A nanobody against an FkbM family methyltransferase

The target, an FkbM family methyltransferase from Erythrobacteraceae: MFLMTLGRVWRRTNRLISRAWLSTQVEPNDYRFERFGKGHNAWWTLADIQAGKVAYCGGVGRDATFDFELAERKGMDVHAFDPTPSSIEYMEAENQGRIRFHPWGMLDRDHVIRFYSSHNPADKIWFVENLHASDIFIEAHVFTVATIMEKLGHEQIELLKIDIEGSWGQVLGRMLVDRIFPRIVCVEFDSPAPLPRVRKTVKALKNAGYVLAQREKENCVFVRETR

The starting binder, a nanobody of 123 residues: QVQLVESGGGLVQAGGSLRLSCAASGRTSGIKMMAWFRQAPGKEREFVAAVTSLGVTIYADSVKGRFTISRDNAKNTVFLQMNSLKPEDTAVYYCAAGSFSYYDLRPEAVDYWGQGTQVTVSS

Folding the sequences together gives this model.
Amino acid sequence: MFLMTLGRVWRRTNRLISRAWLSTQVEPNDYRFERFGKGHNAWWTLADIQAGKVAYCGGVGRDATFDFELAERKGMDVHAFDPTPSSIEYMEAENQGRIRFHPWGMLDRDHVIRFYSSHNPADKIWFVENLHASDIFIEAHVFTVATIMEKLGHEQIELLKIDIEGSWGQVLGRMLVDRIFPRIVCVEFDSPAPLPRVRKTVKALKNAGYVLAQREKENCVFVRETR
Amino acid sequence: QVQLVESGGGLVQAGGSLRLSCAASGRTSGIKMMAWFRQAPGKEREFVAAVTSLGVTIYADSVKGRFTISRDNAKNTVFLQMNSLKPEDTAVYYCAAGSFSYYDLRPEAVDYWGQGTQVTVSS
Repeated sequence: MFLMTLGRVWRRTNRLISRAWLSTQVEPNDYRFERFGKGHNAWWTLADIQAGKVAYCGGVGRDATFDFELAERKGMDVHAFDPTPSSIEYMEAENQGRIRFHPWGMLDRDHVIRFYSSHNPADKIWFVENLHASDIFIEAHVFTVATIMEKLGHEQIELLKIDIEGSWGQVLGRMLVDRIFPRIVCVEFDSPAPLPRVRKTVKALKNAGYVLAQREKENCVFVRETR
Repeated sequence: QVQLVESGGGLVQAGGSLRLSCAASGRTSGIKMMAWFRQAPGKEREFVAAVTSLGVTIYADSVKGRFTISRDNAKNTVFLQMNSLKPEDTAVYYCAAGSFSYYDLRPEAVDYWGQGTQVTVSS
């Protein structure tokens, strides 16, 4: 039919290896899980999350149905974060006050990124590099979890969802260094997800007192109980 | 039904700074974007910078790293901090507002214009 590139074969193989290893890391537990969202953005998470507790959802893409359902079904104080122009456009149309949206990125340091338009702006495609010699750019702020908490006046996070391509390890690593421990961490170990990076992140979370309580493919739910 | 009033223009030497402001009044509920355009003598009006009600900022590449746009939604006011000014920044600067999109930043897409404020940068 058609041939995959060597890069695509490598990424698929890494994903399968990491997925297989993650399946061995799930710990037996008695937690009850409930499913939120639709399609690719549907996730399992703890059923006992409570109204008024804070949820941070990093990465929206063009589907915030998980985030909306946390707010609408469980009454959580939901904050979603995505600096990309396509996600901002989506949230301008679909959110309409359902959750608190911030056009901010998450990473391991505070900084500014720039998005440049494609040659044809009607495509609504933006690049971090100025590949098409665009005359305009969008400027977006990126913050650590600690900086976001300070800006929003939050001292505790009940649930942190990380669905951010390529940067989940940096975000979580810095969060742990800053000694920030959400009760629930939902993370997708998305591409590139070579096993050494996935293992490093999982071990760091376990060393901080998390257990891997649930997995669906690369979507993992970590839980930390305060003692 | 929207009035835009600019202030802060003037004469400054190259390398200097100016801060422009623009306050919107009237029926402002339809305003999604506030922006600055500029027009030098003999040239077409060109986009400089814009900011949405969510605080998303857009810039012309020609002002990258030198100009900063910001917005006070409570006061319906937009600001343009202009640093490291060059003689080629000399123009009449116009405040713009409307429901136009960062996918269409042509002057024809603007709903409301201010009267303009002169910025002159001497060498």

The site centres on a target strand running from Asp135 to Glu139, flanked by a helix bearing Pro85, Ile88, Glu89 and Glu92 and by loops bearing Pro121, Lys124 and Trp126. Binder residues Thr57, Tyr59 and Asp61, in and just after CDR2, pair backbone to backbone with that strand, while CDR3 reaches the helix and loops. Numbering is sequential along each chain and follows no antibody scheme. All structures, and all judgments of whether binding rises, falls or holds, are computed rather than measured.

The first design carries T57F, and its predicted binding outlook is positive. Binder Thr57 makes hydrogen bonds to the backbone of target Glu139. Phenylalanine keeps the backbone pairing, gives up the additional bond and lays its ring against target His141. Nearby, target Ile138 trades contact with binder Ile58 for Val56. The added packing probably outweighs the lost polar contact, and this design becomes the current lead.

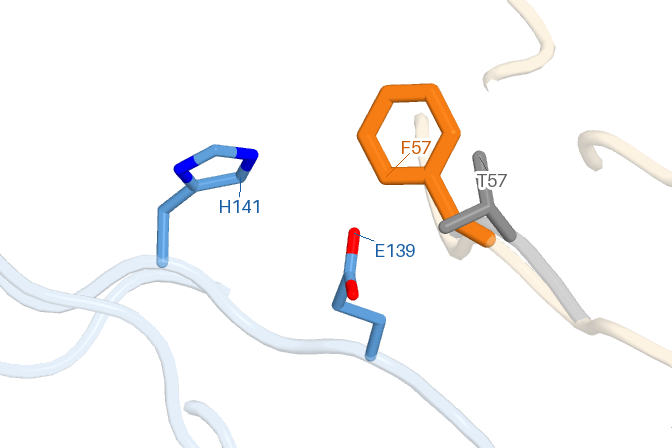
T57F beside target Glu139 and His141, with the old side chain gray, the new one orange and target residues blue. These views use one predicted model apiece and draw its polar contacts as dashes; some don't hold up in repeat predictions, and the text doesn't count them.

With Y103M, in CDR3, predicted binding is essentially unaffected. The tyrosine rests on target Lys124 and Trp126, whereas methionine finds no lasting partner. The ring's contacts seem to be worth little here, and the current lead stays.

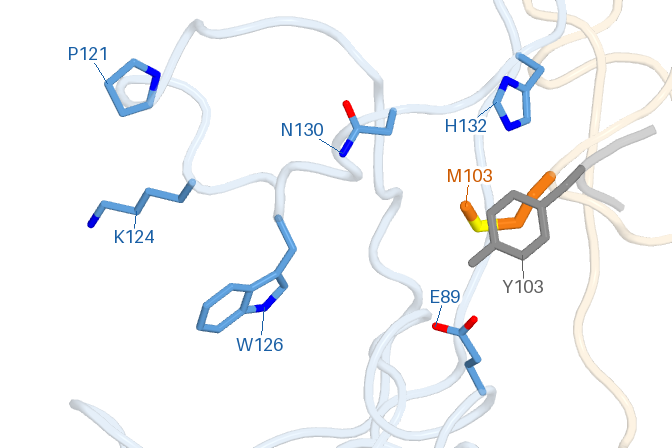
Y103M with target Glu89, Pro121, Lys124 and Trp126.

The combination of L54Y, Y102M and Y103R looks like a wash in the prediction. In CDR2, Tyr54 keeps leucine's contact with target Glu92, adds Phe101 and hydrogen-bonds to Asn95. In CDR3, Met102 holds target Ile138 but exchanges Trp126 for Glu89. Arg103 retains the old packing, forms a salt bridge with target Glu89 and bonds to the backbone of Asp123 and Lys124. Exposed polar groups must shed water to pair, which may explain the lack of gain, although the mutations could also offset one another. None is kept.

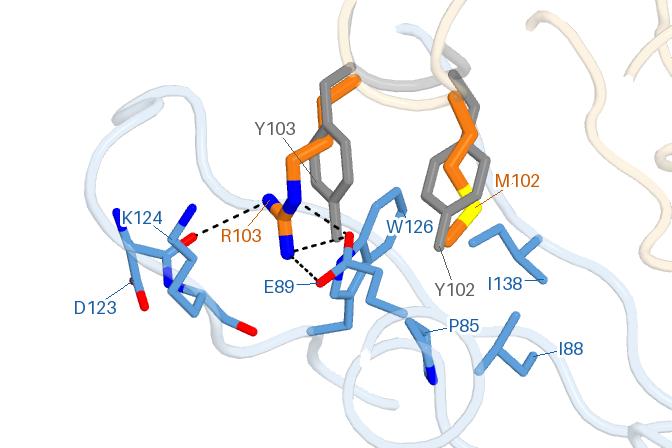
Y103R and Y102M among target Glu89, Asp123, Lys124, Trp126 and Ile138.

The expected effect of I31L is that binding gets neither stronger nor weaker. Neither side chain at this CDR1 position steadily touches the target, so the binder keeps Ile31.

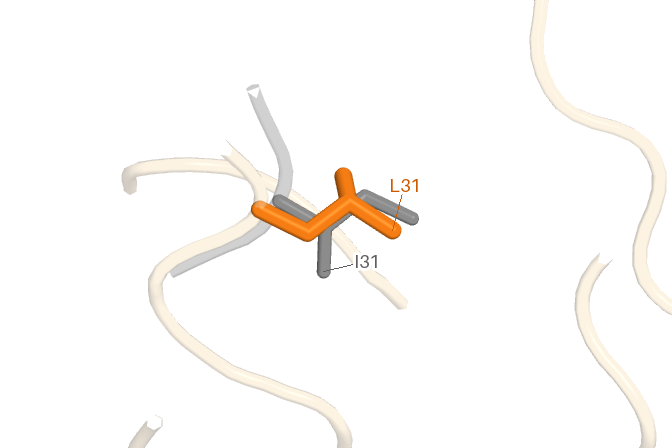
I31L, with no target residue close enough to draw.

For Y103L, the computed outlook is neutral. Leucine only grazes target Pro121 and Lys124, in place of tyrosine's packing on Lys124 and Trp126. Again the ring appears dispensable, but the current lead is unchanged.

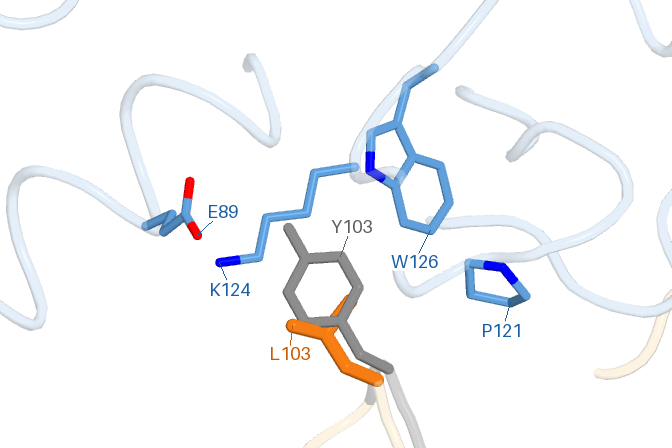
Y103L near target Pro121, Lys124 and Trp126.

As for F57Y, modelled binding holds steady. Tyrosine preserves both the backbone pairing with target Glu139 and the packing on His141. Its hydroxyl finds no partner, and Phe57 remains.

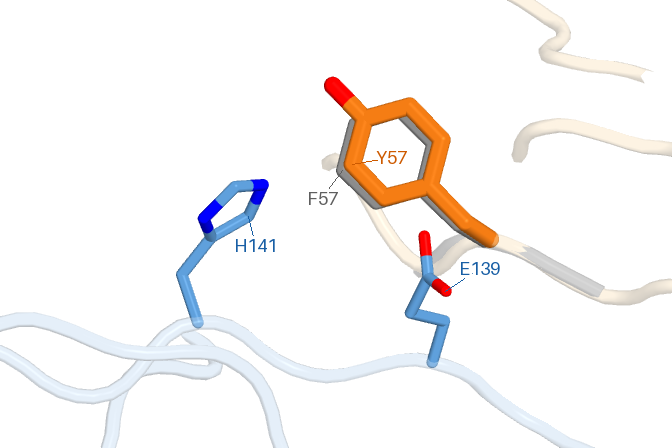
F57Y beside target Glu139 and His141.

The L54D mutant looks like a large step backward in predicted binding. Binder Leu54 lies against target Glu92, and with aspartate the complex can no longer be modelled with confidence. A carboxylate would plausibly be repelled by that glutamate and poorly solvated beside target Phe101. The mutation is discarded.

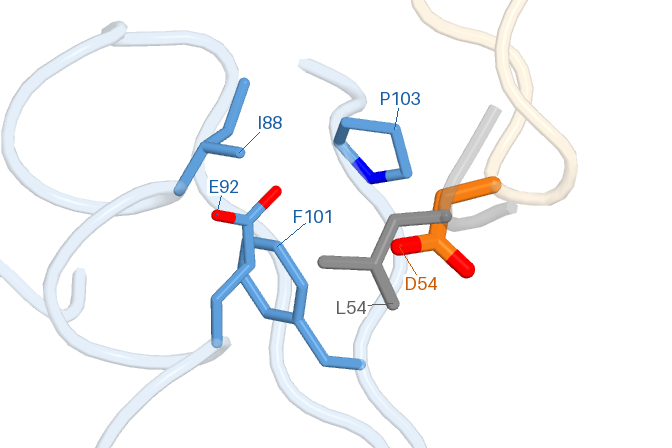
L54D among target Ile88, Glu92, Phe101 and Pro103.

The likely effect of I58K is that binding gets much weaker. Binder Ile58 packs on target Ile136, in the middle of the paired strands, and the lysine design has no reliable bound structure. Burying a charge against this hydrocarbon surface is probably too costly, so Ile58 stays.

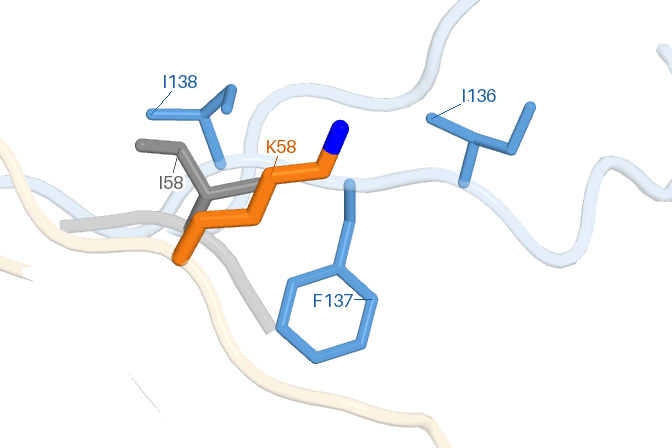
I58K against target Ile136, Phe137 and Ile138.

Taken together, L54I, Y102F and D111E have a favorable predicted outlook. Binder position 54 shifts its contact from target Glu92 to Phe101. Phe102 keeps tyrosine's contacts with target Trp126 and Ile138 and adds Ile88, while position 111 in CDR3 remains away from the target. A better match of nonpolar surfaces is a reasonable explanation, though no single mutation can take the credit. All three pass into the current lead.

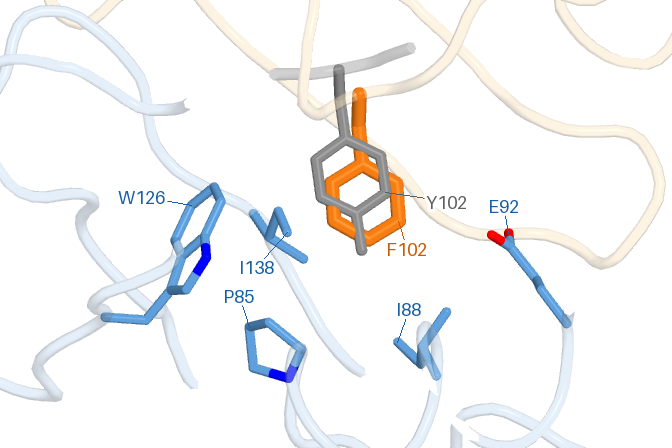
Y102F with target Pro85, Ile88, Trp126 and Ile138.

With F57W, F102G and Y103R, predicted binding suffers badly. In the current lead, Phe57 pairs with target Glu139, Phe102 packs on Ile88, Trp126 and Ile138, and Tyr103 touches Glu89, Lys124 and Trp126. The new design yields no trustworthy placement. Glycine, which removes a well-packed side chain and loosens the loop, is the natural suspect, but the other mutations may contribute. The set is dropped.

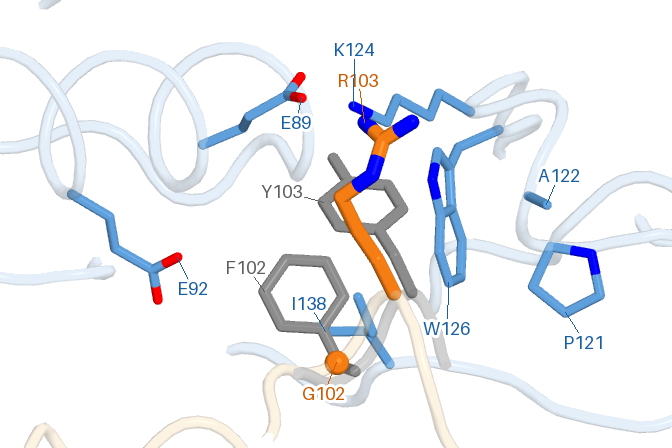
Y103R and F102G laid onto the earlier design's pose, near target Glu89, Lys124, Trp126 and Ile138.

The Y59R mutant looks far worse in the computation. Binder Tyr59 bonds to the backbone of target Phe137 and packs on both Phe137 and Glu139. Arginine might in principle pair with the glutamate, yet no dependable complex emerges. A flexible, charged chain seems a poor substitute for the flat ring, and the tyrosine is retained.

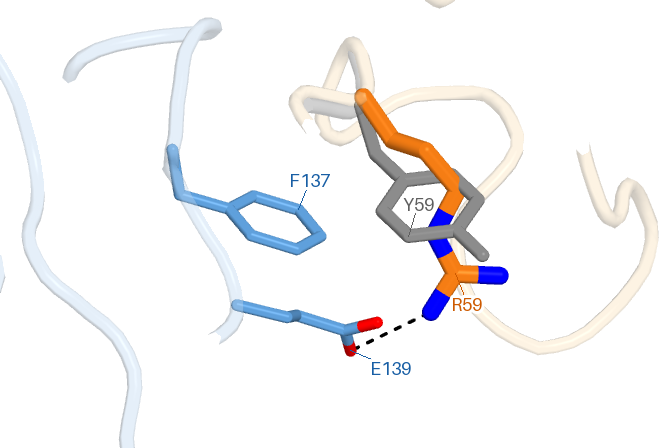
Y59R beside target Phe137 and Glu139.

The expected effect of Y59S is that binding gets far weaker. Serine offers a hydroxyl but is too short to cover target Phe137 and Glu139, and the binding geometry becomes uncertain. Since serine and arginine both have a backbone able to pair, the missing ring is the likeliest common cause. The current lead stands.

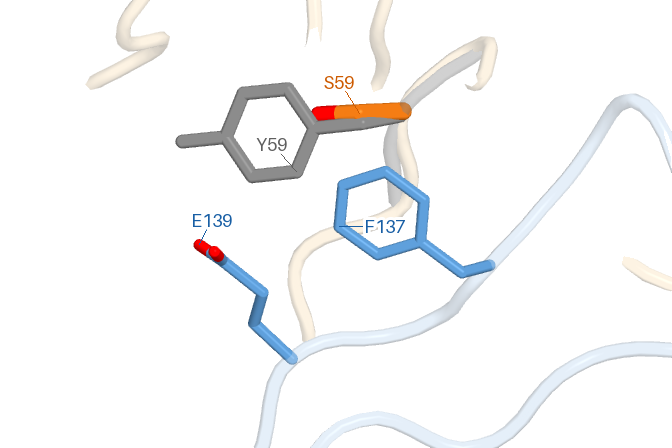
Y59S beside target Phe137 and Glu139.

For E111D, which restores the starting residue, the predicted outlook is neutral. Neither acid makes steady contact with the target, although binder Phe102 picks up target Pro85. This suggests that the earlier gain comes from L54I, Y102F or both. Glu111 stays.

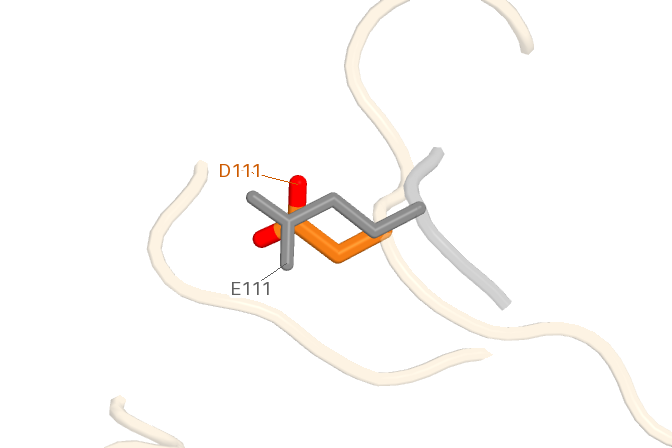
E111D, with no target residue near enough to show.

When Y103M is made in the present background, predicted binding improves. Tyrosine touches target Glu89, Lys124 and Trp126, and methionine keeps only Lys124. Elsewhere, however, binder Phe102 gains target Pro85, and binder Asp104 and Arg106 settle against Pro121. The slimmer side chain may let CDR3 seat more closely. The same mutation was neutral before the changes at 54, 102 and 111, so its value appears to depend on context. This design becomes the current lead.

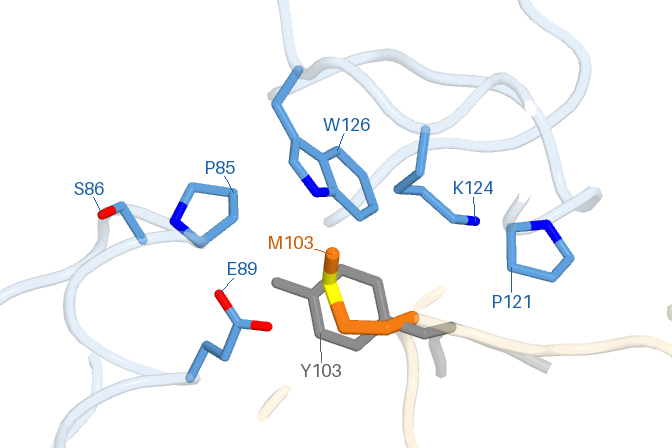
Y103M with target Pro85, Glu89, Pro121, Lys124 and Trp126.

The I54Y mutant looks like a step backward in modelled binding. Tyrosine keeps isoleucine's contact with target Phe101, adds Glu92 and Pro103, and hydrogen-bonds to Asn95 and the backbone of Met91. Meanwhile binder Asp104 loses target Pro121. The richer local contacts do not explain the decline, though the bulkier ring may shift the binder slightly. Ile54 is kept.

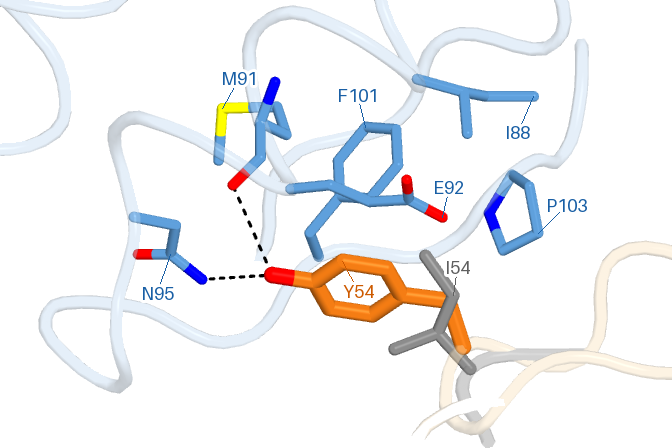
I54Y among target Met91, Glu92, Asn95, Phe101 and Pro103.

The likely effect of Y59S, repeated with Met103 in place, is again that binding gets much weaker. Without the ring over target Phe137 and Glu139, no convincing complex forms. The adjusted CDR3 apparently cannot compensate, and Tyr59 stays.

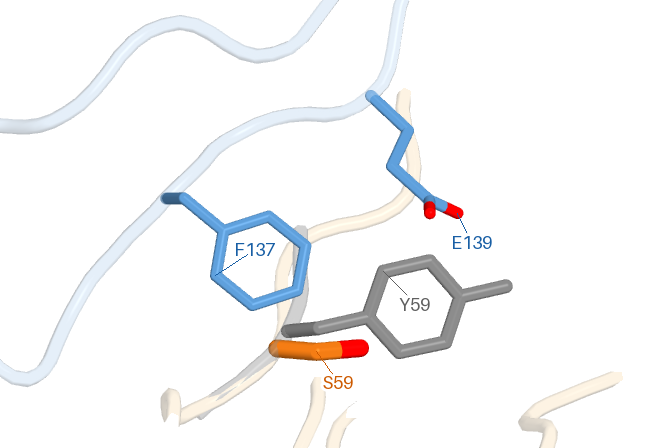
Y59S next to target Phe137 and Glu139.

For F57M, Y59F and F102W together, the predicted outlook is negative. Met57 keeps the backbone pairing and packs on target Glu139 and His141, and Phe59 reproduces tyrosine's contacts. Trp102 holds target Pro85, Trp126 and Ile138 but loses Ile88 and Glu89. Binder Asp104 and Arg106 leave target Pro121, and binder Lys64 moves away from the like charge of target Arg114. An oversized tryptophan could be unseating CDR3, but its effect is not isolated. These mutations are not adopted.

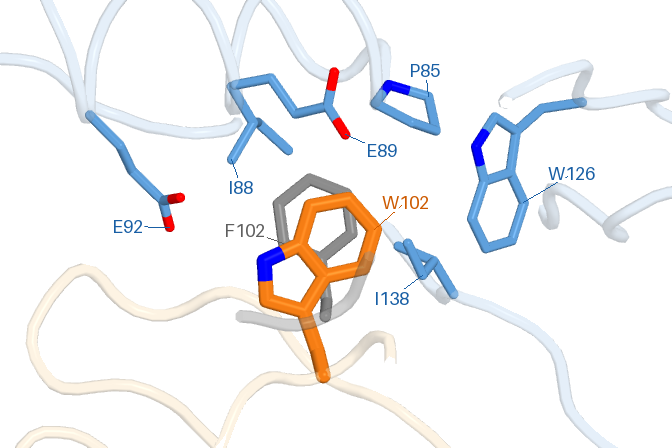
F102W among target Pro85, Ile88, Glu89, Trp126 and Ile138.

The best design overall carries L54I, T57F, Y102F, Y103M and D111E. It has a confidently modelled interface and is predicted to bind far better than the start.

Its sequence: QVQLVESGGGLVQAGGSLRLSCAASGRTSGIKMMAWFRQAPGKEREFVAAVTSIGVFIYADSVKGRFTISRDNAKNTVFLQMNSLKPEDTAVYYCAAGSFSFMDLRPEAVEYWGQGTQVTVSS

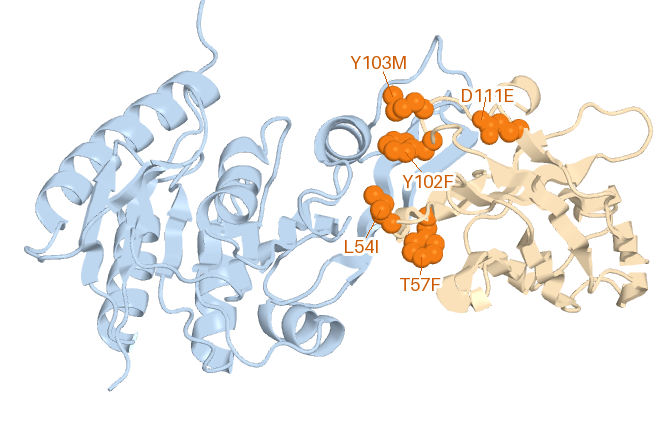
The whole final complex, with the target pale blue, the binder pale orange and side chains that differ from the start as orange spheres.

The predictions favor a binder that pairs its backbone with target Asp135, Phe137 and Glu139, through positions 61, 59 and 57, and surrounds that pairing with largely nonpolar side chains. Phenylalanine or tyrosine suits position 57. Position 58 calls for a hydrophobic residue such as isoleucine against target Ile136, and position 59 for an aromatic ring over Phe137, with tyrosine the best supported. The favored combination also places isoleucine at 54, against target Phe101, and phenylalanine at 102, between the helix, Trp126 and Ile138. Position 103 is tolerant, with methionine preferred in that setting, while conservative changes at 31 and 111 matter little.

The predictions weigh most heavily against aspartate at 54, lysine at 58 and arginine or serine at 59. They also disfavor tyrosine in place of Ile54 and, on evidence from combined mutations only, glycine or tryptophan at 102. Extra hydrogen bonds and a salt bridge at the rim bring no computed gain in these designs, which suggests that this site rewards a close nonpolar fit more than added polar contacts.